Target, a fungal (Dikarya) ATP phosphoribosyltransferase, possibly a single domain: MSPRFRLVFFVPPSAVSACKTAIFSAGAGRYPGQGNYTECCWTTPGTSQFRPGDAANPHIGKVGELETTEEVRVEALCASEDIARQAVEALKKAHPYEQPSYGVYRMENF

Starting design, a 76-residue minibinder: GPIEVEGPAGAYETVLRLARERGIDEEALRRSLKIVEPYPGAAAHADARVRYRIAADDPAVSREDREFVARLLRSQ

A model of the two together, with the target as the first chain:
Amino acid sequence: MSPRFRLVFFVPPSAVSACKTAIFSAGAGRYPGQGNYTECCWTTPGTSQFRPGDAANPHIGKVGELETTEEVRVEALCASEDIARQAVEALKKAHPYEQPSYGVYRMENF
Amino acid sequence: GPIEVEGPAGAYETVLRLARERGIDEEALRRSLKIVEPYPGAAAHADARVRYRIAADDPAVSREDREFVARLLRSQ
Repeated sequence: MSPRFRLVFFVPPSAVSACKTAIFSAGAGRYPGQGNYTECCWTTPGTSQFRPGDAANPHIGKVGELETTEEVRVEALCASEDIARQAVEALKKAHPYEQPSYGVYRMENF
Repeated sequence: GPIEVEGPAGAYETVLRLARERGIDEEALRRSLKIVEPYPGAAAHADARVRYRIAADDPAVSREDREFVARLLRSQ
């Protein structure tokens, strides 16, 4: 049985739709053989936080002060390693940040 | 070459829309136009000043296109 992966990423609300379209076109969010569901994902609005360091340039917020902002957490199945790699590539192309916040997690077959 | 310009974080989607209305390929521009700040959420405050980078590695986005986008970002 091929390993499966869960792609998780964080994105500003205005760019959620573009990023979802990109990863679905790359094959994420598909459950073949069970009604062939597509475009499957979870989205969860939430609050992201960070504390700017003195090396940030340009500085957002005040150095040393905790900042918070709204983002959407998106989760989707990648049914193979190839799909996960393609989905991450598609995400990076669509995402407004040069270095998106994301993770890819291998799923156990219990 | 690549262009770096400062502008409001909330301008990202507006600039993409205006560029598309001028005939610039939106998907290609999304690949080329990035907010440089690497921390999550840094760009979610619409009026926050962020650095944008417009890469020069996609032929669908010409030098003239990159200069037009940079002017839009500066004007926001």

The site consisted largely of target loops. The binder's second strand paired with the backbone of target P96 and E98, and binder R53 formed a salt bridge with that glutamate. The binder's helices met target S14, A18, K93 and P96, while a long binder loop reached target I60, T69 and Y97.

All structures and outcomes here were computed, so they are plausible predictions that no measurement has checked. Each variant was made from and compared with the reference, the best design up to that point.

## Variant 1: A42I+R49K

Binder A42, in the long loop, grazed target F50, I60, T69 and Y97, and binder R49, in the third strand, grazed target I60. The variant was predicted to bind much more weakly than the start. It could not be placed reliably on the target, leaving the cause unclear.

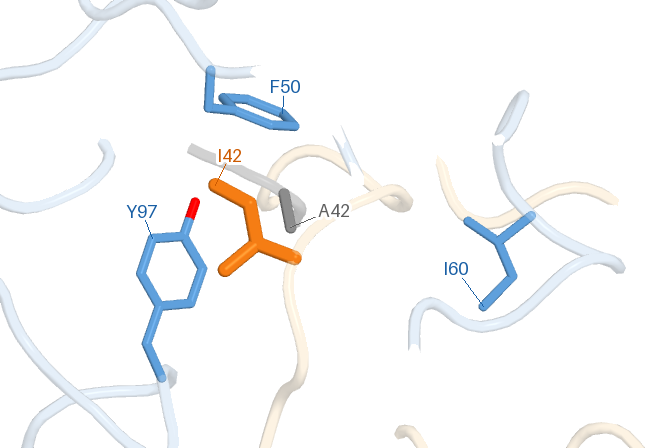
A42I beside target F50, I60 and Y97, with the old side chain gray, the new one orange and target residues blue. Here and below, any dashes link polar atoms that lie close in one sampled model; the text goes by what most predictions agree on, which may be fewer bonds.

## Variant 2: E13Q+R30G

E13, in the binder's first helix, rested against target S14, and R30, in its second, against target A18. Predicted affinity decreased. No dependable complex emerged, though glycine may have loosened the helix, and both changes removed a charge.

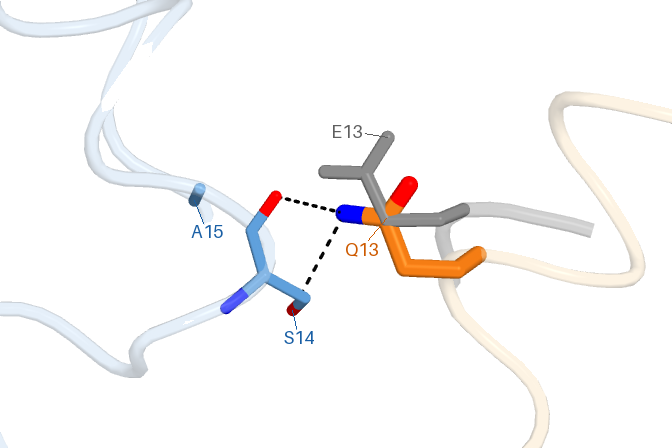
E13Q with target S14 and A15.

## Variant 3: V36Y+A43L

In the binder loop, V36 brushed target E98 and A43 lay against target Y97. The pair was predicted to be harmless but brought no gain, so the start remained the reference. Y36 packed against target E98, while L43 met target P12, P96 and Y97 and hydrogen-bonded to the last through its backbone. Extra contact alone was apparently not enough.

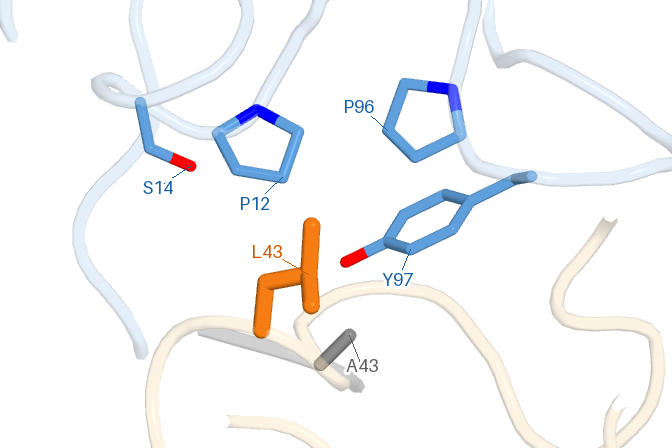
A43L among target P12, S14, P96 and Y97.

## Variant 4: E6I+E37H

E6, in the binder's first strand, had no lasting target contact, and loop residue E37 leaned on target I60. Predicted affinity increased greatly, and this became the reference. H37 touched target Y97 as well as I60, whereas I6 only skimmed target P58. Binder P40 gained contact with target Q99 and binder A43 with target E71, while binder A44 traded target T69 for I60. A largely neutral ring may suit this hydrophobic patch better than a carboxylate, but neither change was tested alone.

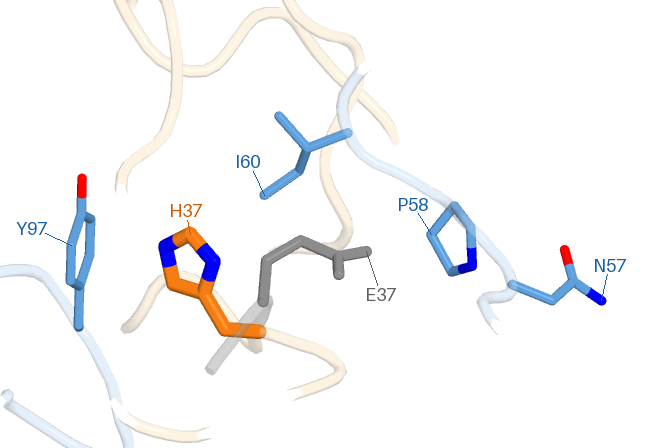
E37H with target N57, P58, I60 and Y97.

## Variant 5: Y12E+R49A

Binder Y12, in the first helix, sat against target P96, and binder R49 lightly touched target P58 and H59. The changes were predicted to be very harmful. E12 scarcely reached that proline, A49 stayed marginal, and binder A43 and A44 lost their packing against target E71 and I60. Losing a favorable pairing of aromatic ring and proline may have contributed.

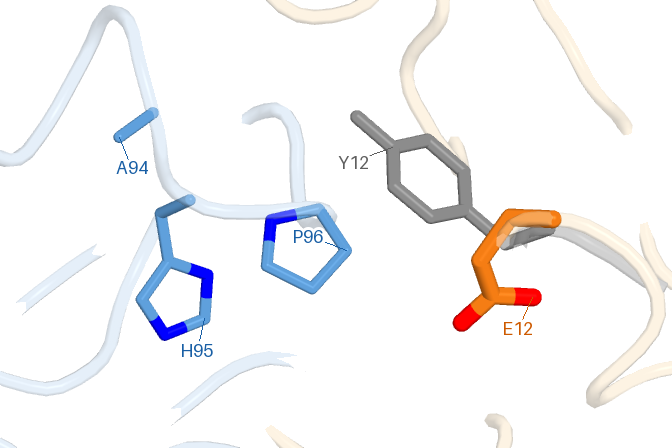
Y12E near target A94, H95 and P96.

## Variant 6: R30Q+A44E

Binder R30 contacted target A18. In the loop, A44 touched target I60 and made a backbone hydrogen bond to target Y97. Predicted affinity decreased sharply. The binding geometry was uncertain, but a glutamate might be hard to accommodate where a small alanine had fitted.

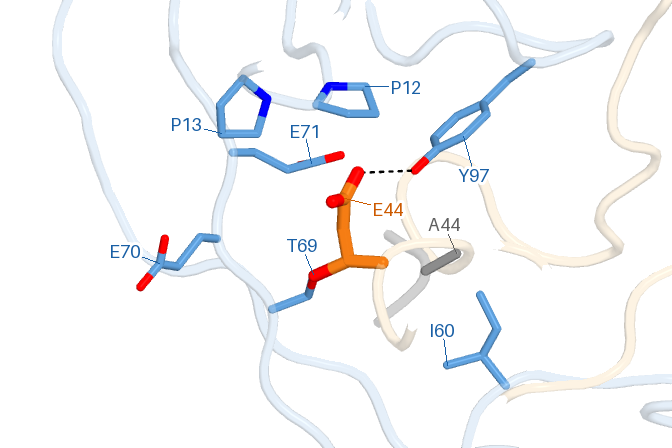
A44E with target P12, I60, T69, E71 and Y97.

## Variant 7: L33V+K34R

In the binder's second strand, L33 grazed target P96. Its neighbor K34 hydrogen-bonded to the backbone of target K92, K93 and H95 and lay along target Y97 and E98. This variant was predicted to bind far more weakly. R34 kept the bonds to target K92 and K93 but lost the H95 bond and the Y97 contact. Lysine's compact ammonium group probably fits the carbonyls at the end of this target helix better, although L33V may share the cost.

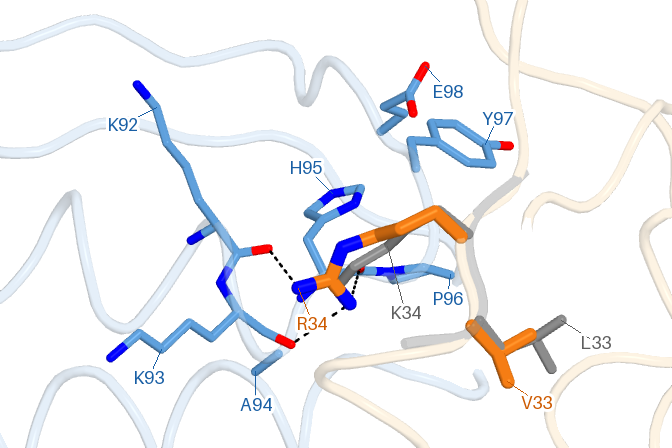
K34R and L33V beside the target stretch from K92 to E98.

## Variant 8: E13L+K34F

Binder E13 touched target S14, while K34 engaged the target backbone at K92, K93 and H95. A large decrease in predicted affinity followed. No trustworthy pose was found, but neither new side chain can form hydrogen bonds, which could matter at these polar sites.

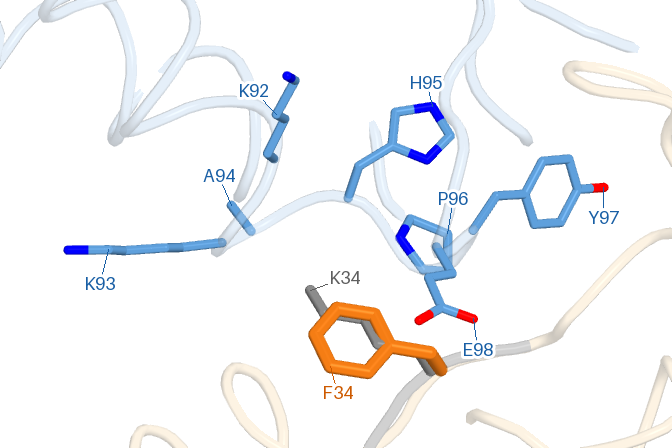
K34F with target K92, K93, H95 and E98.

## Variant 9: E13Y

This change replaced only the binder glutamate next to target S14. It was predicted to be strongly harmful. Y13 covered target S14 and A15 and binder A43 gained target Y97, but binder R30 lost target A18. The bulky ring may have disturbed how the helices sat, or the lost charge may have mattered.

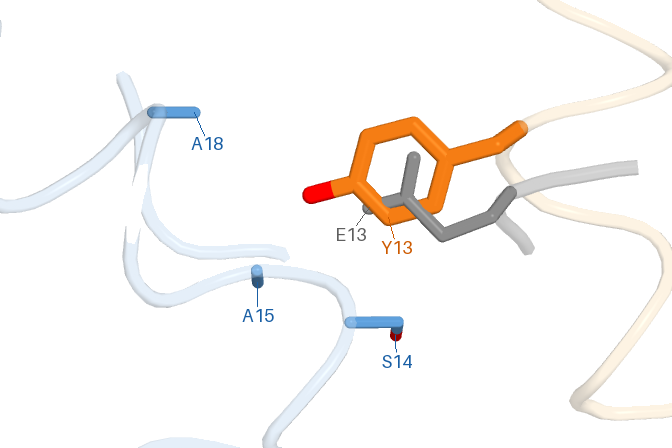
E13Y facing target S14, A15 and A18.

## Variant 10: I6R

Binder I6 made only glancing contact with target P58. Predicted affinity was essentially unchanged, and isoleucine was kept. R6 touched that proline just as lightly. Such tolerance suggests that E37H drove the gain in variant 4, though removing the charge of E6 could also have helped.

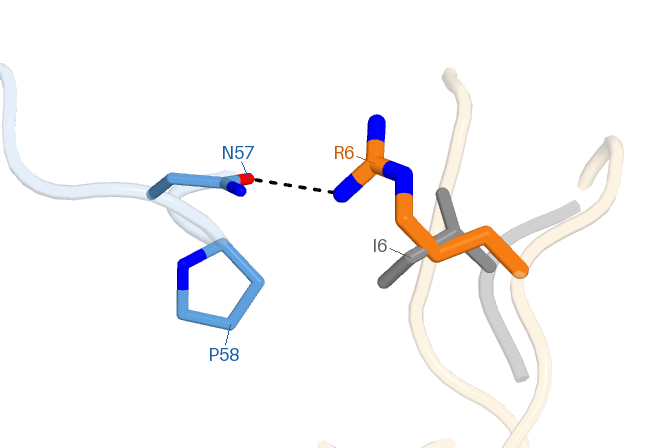
I6R near target N57 and P58.

## Variant 11: E13D+A43V

Binder E13 lay against target S14, and binder A43 against target T69 and E71. The variant was predicted to bind more tightly and became the reference. D13 hydrogen-bonded to target S14, and V43 nestled among target P12, E71 and Y97. Binder P38 and Y39 also gained packing against target I60 and F50, respectively. The shorter acid may align better with the serine, and valine may fill a small hollow, but their contributions could not be separated.

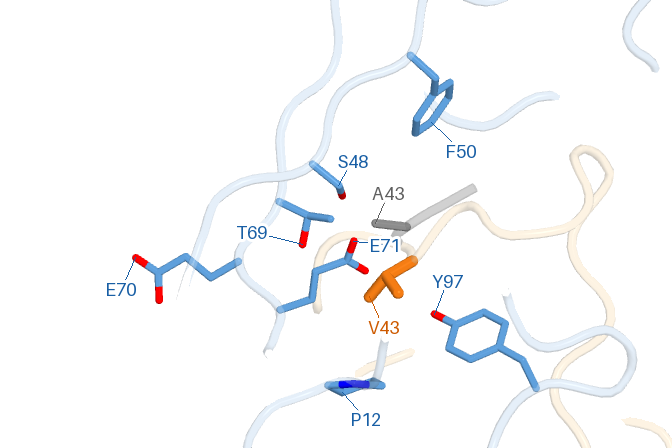
A43V among target P12, F50, T69, E71 and Y97.

## Variant 12: K34Q+Y39W

Binder K34 capped the target helix around K93. Loop residue Y39 contacted target F50, P52 and A56 and hydrogen-bonded to the backbone of target G53. Replacing both decreased predicted affinity steeply. The modelled complex was too uncertain to interpret, though the lysine's charge and the tyrosine's hydroxyl were both plausible losses.

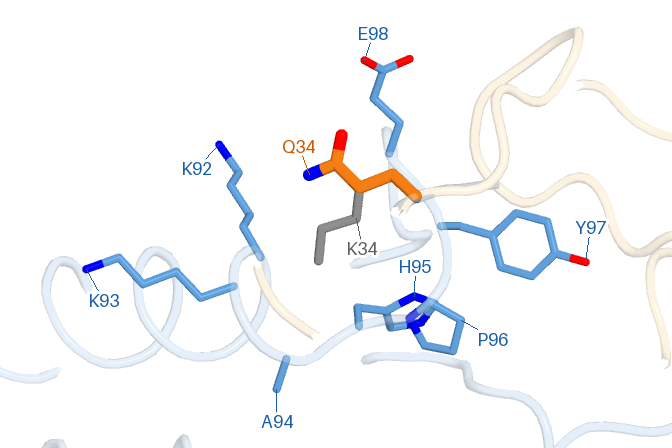
K34Q, overlaid on the reference pose, with target K92, K93 and H95.

## Variant 13: Y39P

Here binder Y39, with its contacts to target F50, P52, G53 and A56, was changed alone. The result was predicted to bind more weakly. P39 merely brushed target Q99. Binder P38 lost target I60, while binder P40 and G41 lost their packing and backbone hydrogen bond, respectively, with target Q99. Proline probably reshaped the loop as well as removing the aromatic ring.

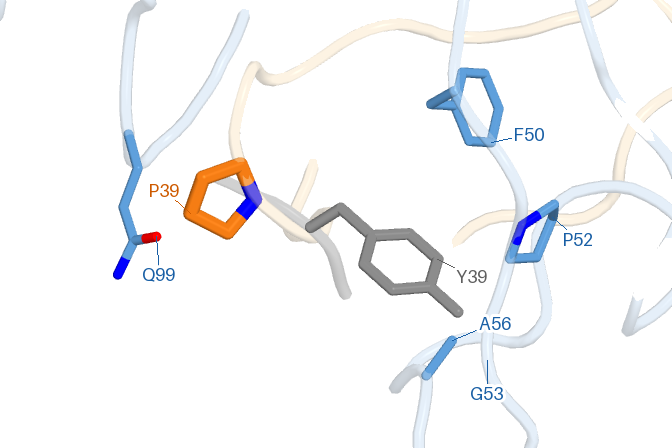
Y39P with target F50, P52, G53, A56 and Q99.

## Variant 14: I35L

I35, in the binder's second strand, paired backbone to backbone with target P96 and E98 and rested on target Y97. Predicted affinity decreased greatly. L35 kept all of this and added packing against target P96, so the contacts do not explain the result. Isoleucine's beta-branched shape may support the strand better.

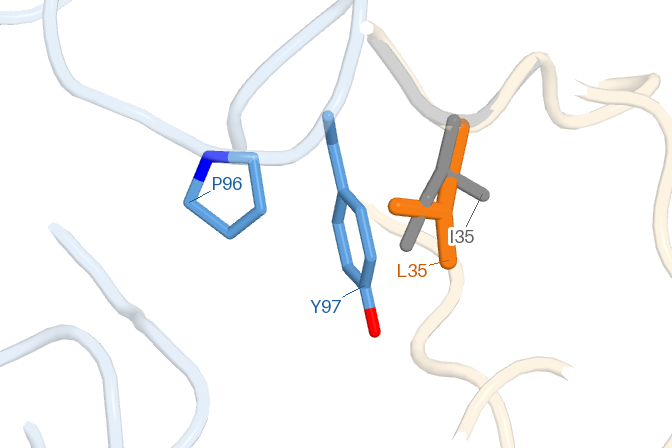
I35L beside target P96 and Y97.

## Variant 15: A9F+K34Y

A9, in the binder's first helix, just reached target Y97, and binder K34 bonded to the backbone of target K92, K93 and H95. Together the changes were predicted to be very harmful. The model settled on no convincing arrangement, but the new rings might crowd the site, and tyrosine lacks the lysine's charged tip.

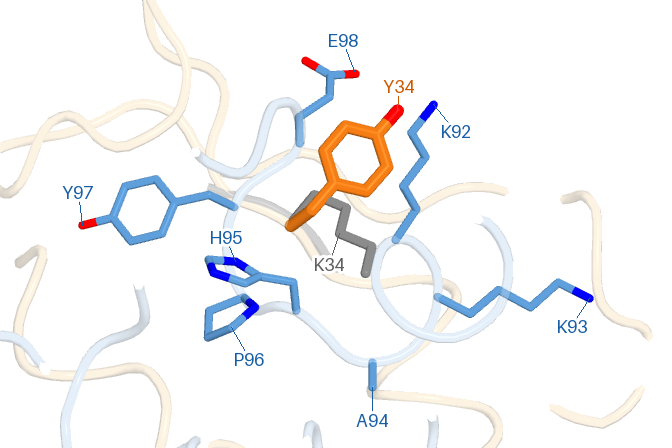
K34Y, overlaid on the reference pose, with target K92 to E98.

## Variant 16: Y12H

Binder Y12 lay against target P96. With histidine there, the design was predicted to bind more weakly. H12 still met the proline, but binder R31 lost its backbone bond to target K93, and binder P38 and Y39 lost target I60 and F50. In keeping with variant 5, the larger ring may help seat the whole binder.

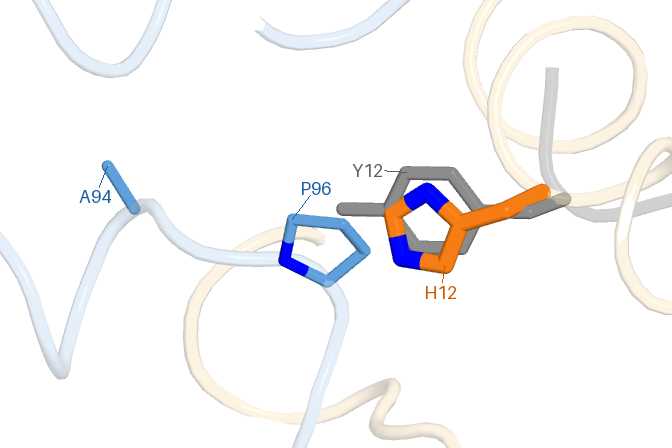
Y12H near target A94 and P96.

## Variant 17: H37N

In the binder loop, H37 packed against target F50, I60 and Y97. The change was predicted to be helpful and was kept. N37 retained target Y97 and added packing and backbone-mediated hydrogen bonds with target Q99, while binder A42 lost target F50. The small neutral amide probably gained more through hydrogen bonding than it gave up in packing.

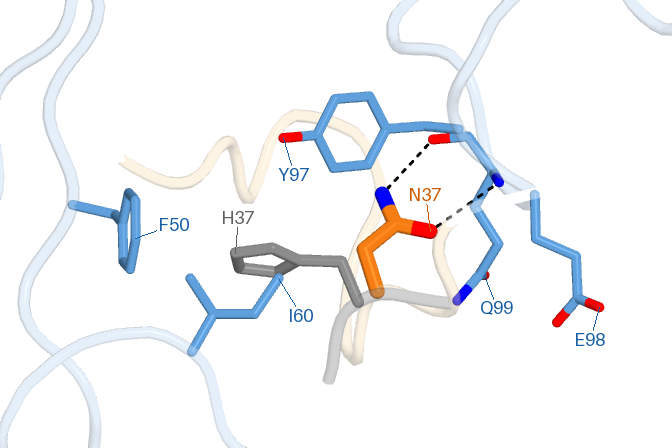
H37N with target F50, I60, Y97, E98 and Q99.

## The resulting design

Variant 17 was the best overall. It carried E6I+E13D+E37N+A43V and was predicted to bind much more tightly than the start, with a confidently modelled interface.

Final sequence: GPIEVIGPAGAYDTVLRLARERGIDEEALRRSLKIVNPYPGAVAHADARVRYRIAADDPAVSREDREFVARLLRSQ

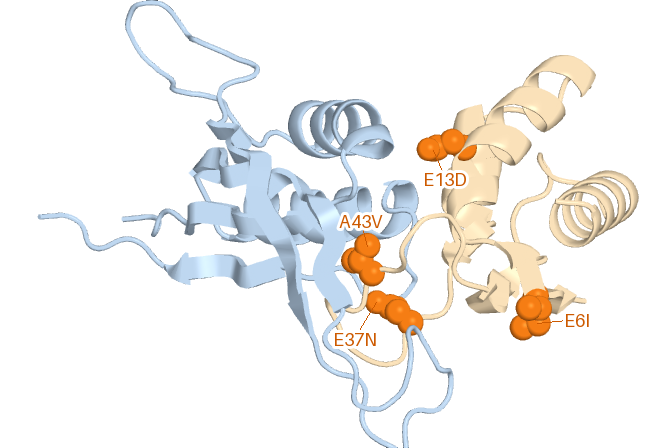
The final complex, with the target pale blue, the binder pale orange and side chains that differ from the start as orange spheres.

The predictions favor a binder strand paired with target P96 and E98, with isoleucine at binder position 35 and a lysine at 34 reaching the backbone of target K92, K93 and H95. Every variant replacing either fared much worse, although K34 was never changed alone. Binder R30, R31, H45 and R53 supplied surrounding contacts whose individual value was not isolated.

In the binder's first helix, the predictions favor tyrosine at 12 against target P96 and a short acid at 13 beside target S14. In its loop, they favor a small neutral hydrogen-bonding residue at 37, tyrosine over proline at 39, and, more tentatively, valine at 43 between alanines at 42 and 44. Binder position 6 accepted isoleucine or arginine. The changes to avoid are a bulky ring at 13, a smaller or acidic side chain at 12, proline at 39, and even conservative substitutions in the paired strand.